# A nanobody interface with an Aspergillus CFEM domain protein

## The starting design and its site

The starting design was a 124-residue nanobody (VHH) that sat with its CDR2 and CDR3 loops against helices and adjoining loops of the target, an extracellular membrane CFEM domain-containing protein from Aspergillus. All structures and binding outcomes described here were computed, and none was measured.

Target sequence: MSPRHQSHLDKCPATVRIPPINIWTTTDVAAFPNDHTYLSSMSECCGETANITLYNKRCARFCNTSGNTTDVVDCLQNAGLTKATSYHNDNGGKSAASSLSKPAWGLIMMVVWSLIAGTL

Starting nanobody: QVQLVESGGGLVQAGDSLRVSCAGSGFTFSKYVLGWFRQAPGKEREFVASIYRLGITNYADSVRGRFTISRDNAESMMYLQMNSLKPEDTAVYYCAAGLFGSGGTRQPESYQYWGQGTQVTVSS

Backbone model:
């Protein structure tokens, strides 16, 4: 690995921060440094077809897990990504689309809150 | 016909070493994640170790540092080197193979093919 290929990590935080929860597809993720030495190991551990998403100004990557989080993190750590960790959030994987798919919600505040205009 | 056949089990004394082997046939060995499980009488089958296609390994906490899993894809063989054996390591040892692209190697239901087992007995 060339020194320039690794230099981007020198400007990165010492810890792997939680990825933005709104882009998770499950309640659990494995997160790890964007160290290009381990790209093939990332695919092996996360799954051949898994999405491995860059975040935090290209300092880190994550993949969604589905009941196998401990195995995925162990795999990444044993491959050499010793800072690999996991995050859990009950709201992960909940698309805002299911609660925002109906346009009528935008009008409820105006109709229901006619008390601000008419009843005072 | 997919087959997995374990060998190399036996009776040893506590503190001894033993190497068990698993021979695969009837499938492309290198495409599989491989695992060792063990089952003592009256107990549930438990995870021992796994090895990914790229050679990344996982171990149960009870064997970490004592056991070493390895694979030889050219010979379609998997091995478990067991050092510093203890009486609680006494079990039937099973090899397993699974086609899966993510973790889950600790769960027996993740593996599609299983061997018949080889007995390892460790006397005190």

Numbering is sequential along each chain and follows no antibody scheme. In CDR2, Y52, R53, L54 and I56 gathered around target E44, while T57 and N58 hydrogen-bonded to target N78. CDR3 engaged mostly through its backbone, which reached target E48, N68 and D71, and its R106 formed salt bridges with target D71 and D74. Each variant was built on, and compared with, the best design up to that point, called the parent.

## Target E44 and the adjoining loop

The first variant, R53K, changed a CDR2 arginine that lay against target E44 and formed a salt bridge with it. The mutation was predicted to be tolerated, with essentially no change in binding, and the parent was retained. Lysine still rested on target E44 but paired its charge with target E48, and backbone hydrogen bonds now linked binder K53 and L54 to E44. One salt bridge may simply have compensated for the other.

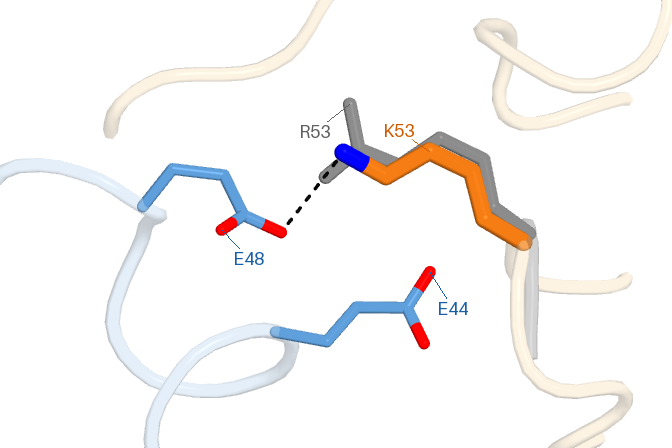
R53K beside target E44 and E48, with the old side chain in gray, the new one in orange and target residues in blue. Throughout, dashed lines are the polar contacts of just the one model drawn; the discussion ignores those that don't recur across predictions.

The next variant combined Y52L with G101T, S102N and G103A in CDR3. Y52 had leaned on target E44 and C75, the backbones of G101 and G103 had bonded to target E48 and N68 respectively, and S102 had grazed target C45, C46, G47 and N68. The modelled interaction got weaker. The nanobody could not be placed reliably, so its new contacts were unknown. Loss of the aromatic ring or crowding where the glycines had been could each have contributed.

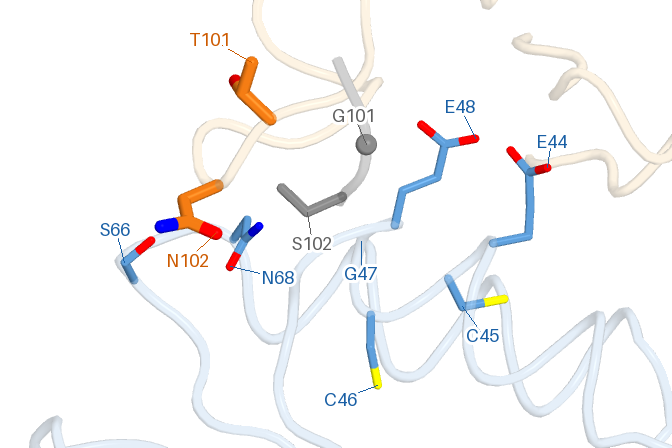
S102N and G101T laid onto the parent's pose, with target E44 to E48, S66 and N68.

L34M, N58G, S102G and T105S were then introduced together. L34 in CDR1 had no persistent contact with the target, N58 bonded to target N78, S102 skimmed the surface around target C45, and T105 made a backbone hydrogen bond to target D71. This variant came out ahead in the prediction and became the parent. G102 and G103 now bonded backbone to backbone with target E44 and C45, whereas G58 and S105 only brushed their former partners and M34 still made no lasting contact. Glycine can adopt backbone angles that other residues find difficult, which may have let CDR3 settle closer, although no single mutation could be credited.

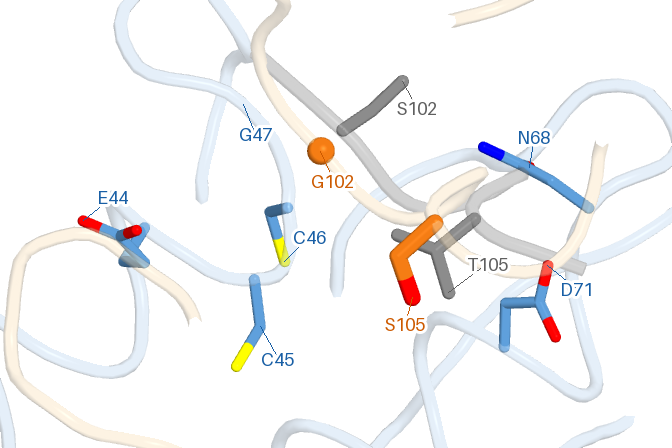
S102G and T105S with target E44 to G47, N68 and D71.

## CDR2 against the target helices

I56Y and G104D altered an isoleucine nestled among target S41, E44, C75, N78 and A79, and a glycine whose backbone bonded to target D71. The pair was predicted to be severely damaging, and no dependable binding arrangement emerged. Tyrosine may have been too large for the space between the helices, or the new aspartate may have been repelled by target D71.

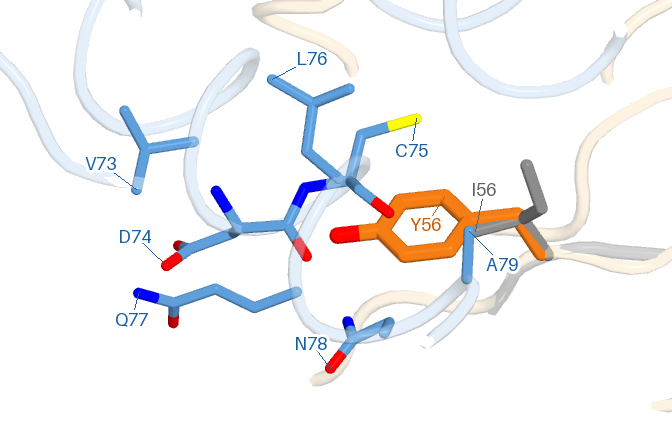
I56Y superimposed on the parent's pose, with target V73 to A79.

R53V replaced the arginine that, in this parent, held target E44 through packing, a salt bridge and a backbone hydrogen bond. Predicted binding stayed about level, and arginine was kept. Valine preserved only the backbone bond, while binder L54 gained one to target E44 and binder I56 ceased to pack against that residue. Together with the lysine variant, this suggested that the salt bridge to E44 contributed little overall, as is common where water competes for charged groups.

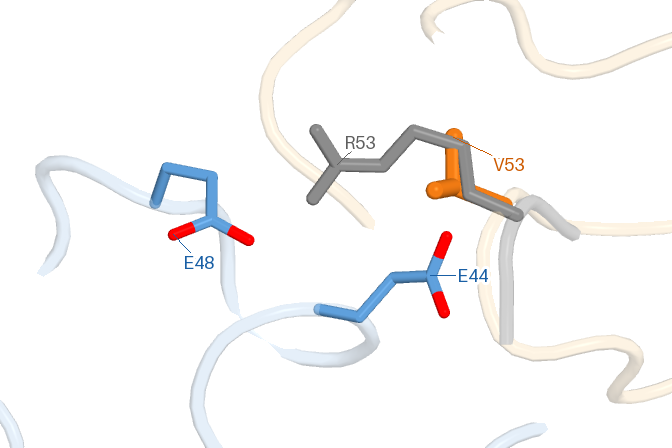
R53V with target E44 and E48.

Another variant carried L54F, L99P, G102S and Q107T. L54 had rested against target S40 and E44, G102 had bonded to the backbone of target E44, Q107 had lightly met target D71, and L99 had made no regular contact. These mutations were predicted to weaken binding greatly. The nanobody shifted, leaving F54 in marginal contact with target E44 and the other mutated residues without stable partners. Binder R53 lost its packing on target E44, and binder G103 its bond to target C45. The result was consistent with a preference for glycine at 102, but the bulkier phenylalanine or the rigid proline could also have displaced the loops.

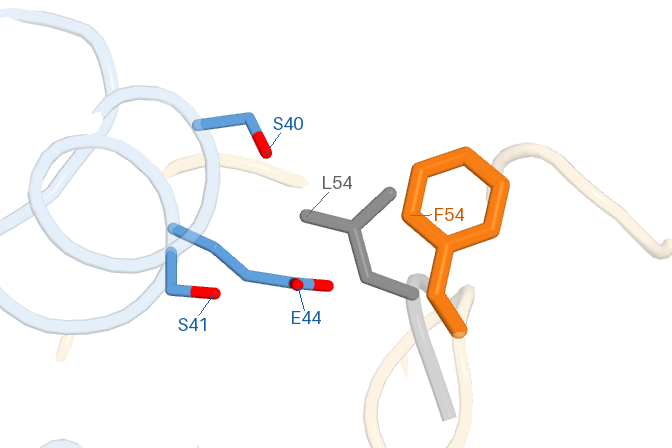
L54F with target S40, S41 and E44.

## Around target D71, D74 and C75

G58S and R106Y changed a glycine at the fringe of target N78 and an arginine that lay on target D71 and formed salt bridges with D71 and D74. The combination was predicted to strengthen binding and was carried forward. Y106 packed against both aspartates, with a backbone hydrogen bond to D71 and a hydrogen bond to D74, while S58 remained peripheral. Elsewhere, binder Y52 gained a hydrogen bond to target D71, and the backbone of G102 gained one to target N68. The contacts pointed to tyrosine as the likelier contributor, though it was not tested alone. Its broad ring and hydroxyl apparently suited this acidic patch without any opposing charge.

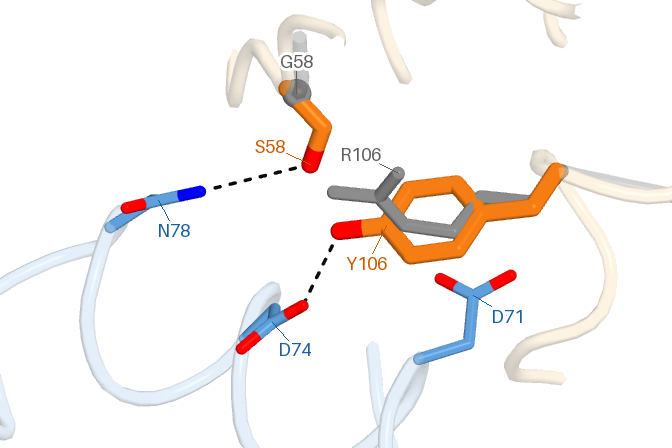
R106Y and G58S with target D71, D74 and N78.

Y52F and R53N followed. Y52 now combined its packing on target E44 and C75 with the bond to target D71, and R53 retained its hold on E44. The variant fell far behind in the prediction and had no well-defined position on the target. Because position 53 had accepted both lysine and valine, loss of the tyrosine hydroxyl was a plausible cause, but harm specific to asparagine could not be excluded.

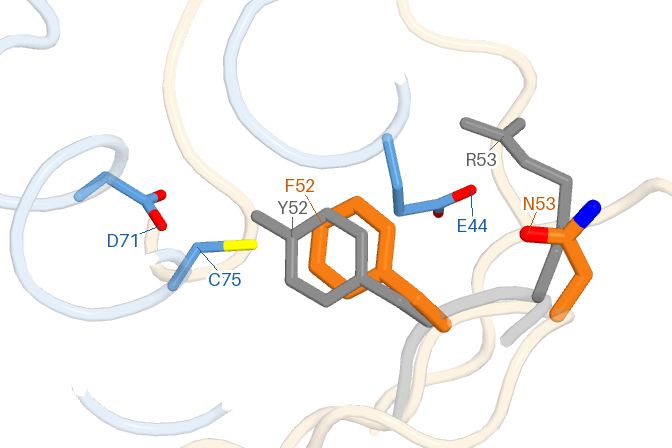
Y52F and R53N laid onto the parent's pose, with target E44, D71 and C75.

Y52L on its own replaced the same tyrosine, with its contacts to target E44, D71 and C75. The modelled interaction became much weaker. Leucine still lay against E44 but lost the packing on C75 and the bond to D71. Binder L54 and G102 gained backbone bonds to target E44, while I56 lost its packing there and G102 its bond to target N68. Tyrosine therefore seemed to matter because it spanned both helices, for which leucine lacked the reach and the polar tip.

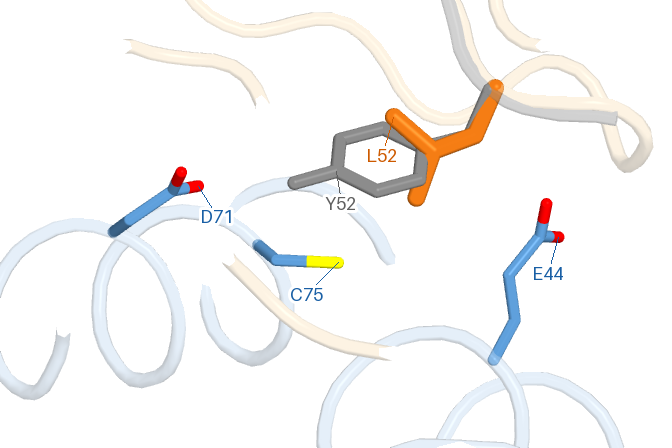
Y52L with target E44, D71 and C75.

## Target N68 and the flanking helices

G104Y placed an aromatic side chain in CDR3 where glycine had made a backbone hydrogen bond to target D71. It was predicted to boost binding, and the variant became the new parent. Y104 gave up that bond and lay against target N68. Binder G103 took over the backbone bond to N68 from G102, which paired with the backbone of target E44 again. The ring probably added contact surface where the loop had room for it.

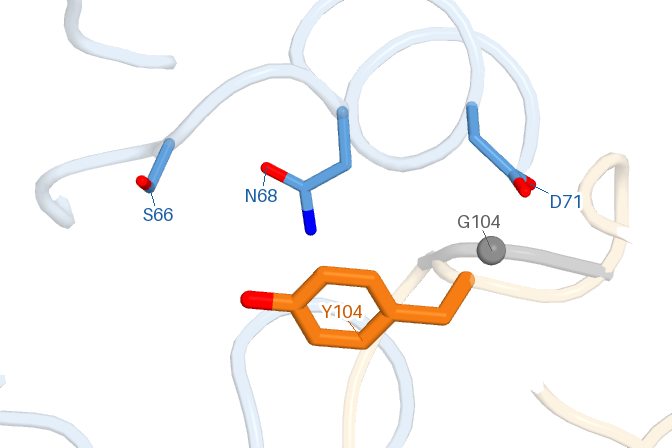
G104Y with target S66, N68 and D71.

The next variant combined L54F, S58T, Y104K and Y106D. In the parent, L54 contacted target S40 and E44, S58 grazed target D74, C75 and N78, and Y104 covered target N68. Y106 lay on target T70 and D71 and bonded to D71 and D74. Predicted binding was sharply diminished, and the model settled on no trustworthy complex. An aspartate facing target D71 and D74 was a likely liability, although both CDR3 tyrosines at the interface were lost at once and L54F had also featured in an earlier large decline.

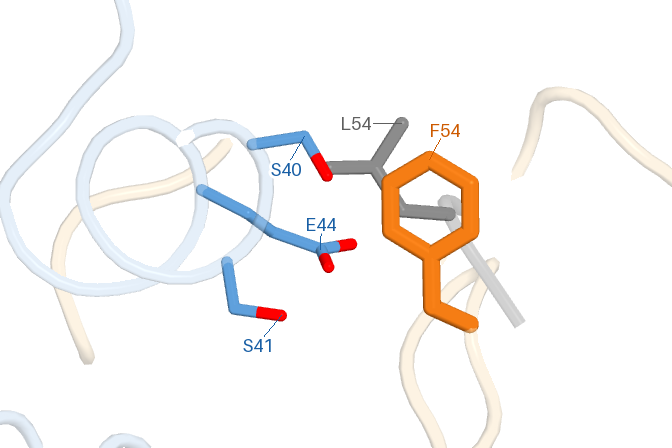
L54F alongside target S40, S41 and E44.

Y52N, R53Q, I56F and G102H all changed residues that contacted target E44, with Y52 also reaching target D71 and C75, and I56 sitting between the helices. This set came out far behind the parent in the prediction, with a placement too uncertain for contacts to be assigned. Shortening residue 52 may have broken its bridge across the site, as leucine had, and the rings at 56 and 102 may have lacked space.

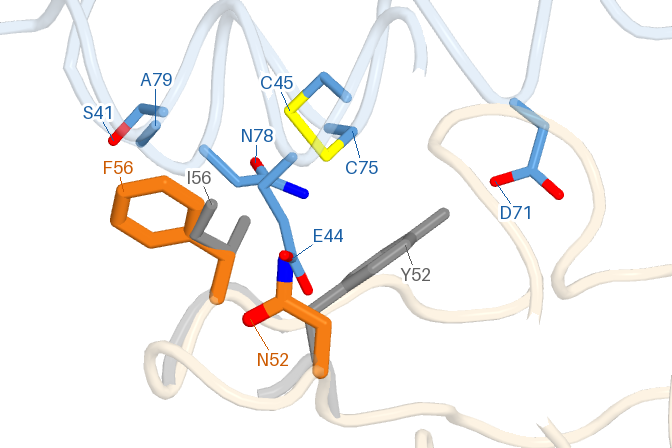
I56F and Y52N superimposed on the parent's pose, with target S41, E44, C45, D71, C75, N78 and A79.

L54A shortened the leucine that rested on target S40 and E44. The mutation was predicted to weaken binding. Alanine made only glancing contact with E44, and neighbouring binder R53 also lost its packing on that residue. Leucine probably supplied enough nonpolar bulk to cover this part of the helix and support the adjacent side chain.

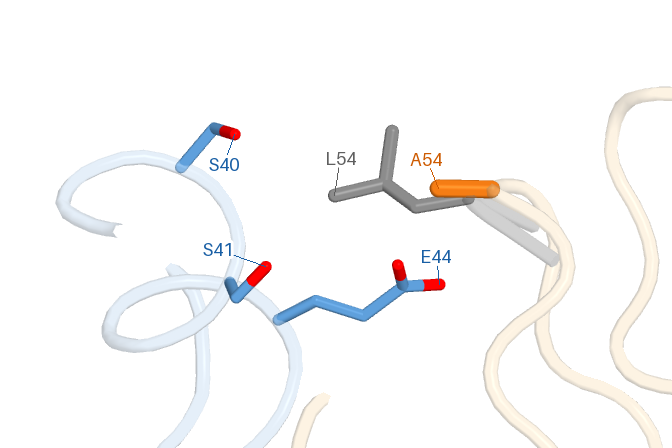
L54A with target S40, S41 and E44.

S58Y and Y106N altered the serine at the edge of target D74, C75 and N78, and the tyrosine engaged with target T70, D71 and D74. Together they were predicted to be highly damaging, and the nanobody's orientation was left unresolved. Asparagine can form hydrogen bonds but probably could not replace the ring's packing, while a tyrosine at 58 may have crowded the helix.

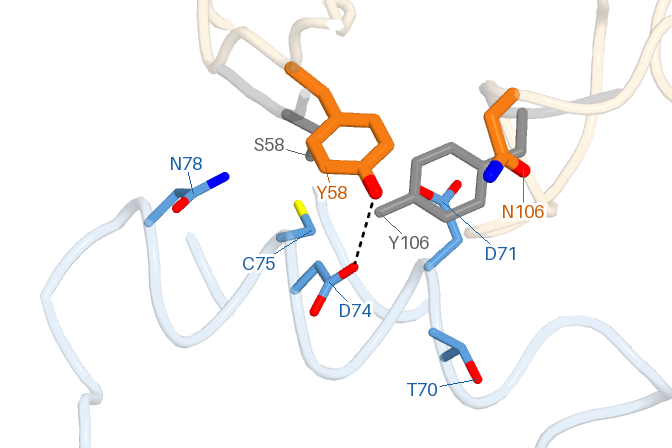
Y106N and S58Y laid onto the parent's pose, with target T70, D71, D74, C75 and N78.

G103F and Y104L changed a glycine whose backbone bonded to target C45 and N68, and the tyrosine lying on N68. The modelled interaction was far weaker, with no reliable geometry to inspect. A phenyl ring at 103 may have prevented the close approach of the backbone, though its effect could not be separated from that of leucine at 104.

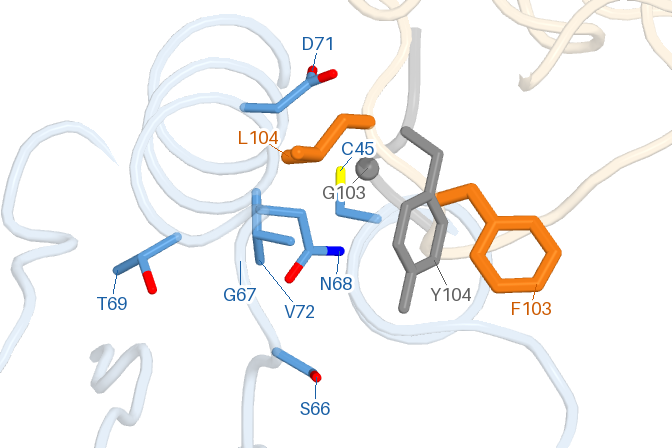
G103F and Y104L superimposed on the parent's pose, with target C45, S66 to T69, D71 and V72.

## The interface as a whole

The best design was the parent established by G104Y. It differed from the start by L34M, N58S, S102G, G104Y, T105S and R106Y, was predicted to bind far more strongly, and had a confidently modelled interface.

Final nanobody: QVQLVESGGGLVQAGDSLRVSCAGSGFTFSKYVMGWFRQAPGKEREFVASIYRLGITSYADSVRGRFTISRDNAESMMYLQMNSLKPEDTAVYYCAAGLFGGGYSYQPESYQYWGQGTQVTVSS

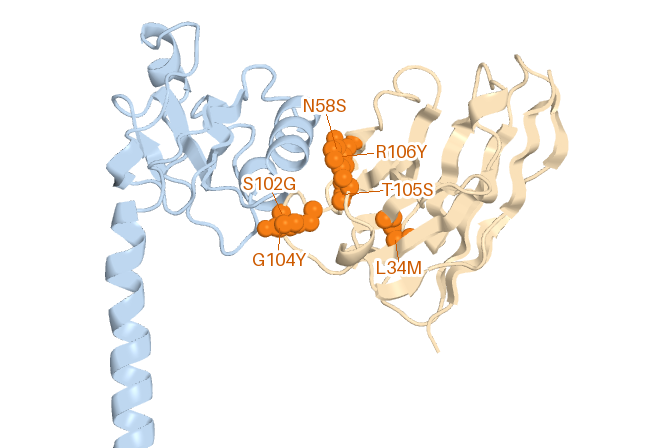
The final complex, with the target in pale blue, the binder in pale orange and side chains that differ from the start as orange spheres.

In CDR2, the predictions favored tyrosine at 52, linking target E44, D71 and C75, and leucine at 54, covering target S40 and E44. Single mutations supported both preferences. Isoleucine at 56 and a small residue at 58 were also favored, although only through combined mutations, and T57 kept a backbone bond to target N78. Position 53 was permissive, accepting arginine, lysine or valine.

In CDR3, the predictions favored glycines at 102 and 103, pairing with the backbone of target E44 and C45, followed by tyrosine at 104 against target N68, serine at 105 bonded to target D71, and tyrosine at 106 across target T70, D71 and D74. Of these, only Y104 was tested in isolation.

The predictions argued most directly against shrinking binder residue 52 or 54. Less certainly, they disfavored aromatic side chains at 54, 56, 58, 102 and 103, and acidic ones at 104 and 106 near the target's aspartates. Overall, they favored a binder that brought a short stretch of glycine backbone close to the target and surrounded it with tyrosines and well-fitted aliphatic side chains.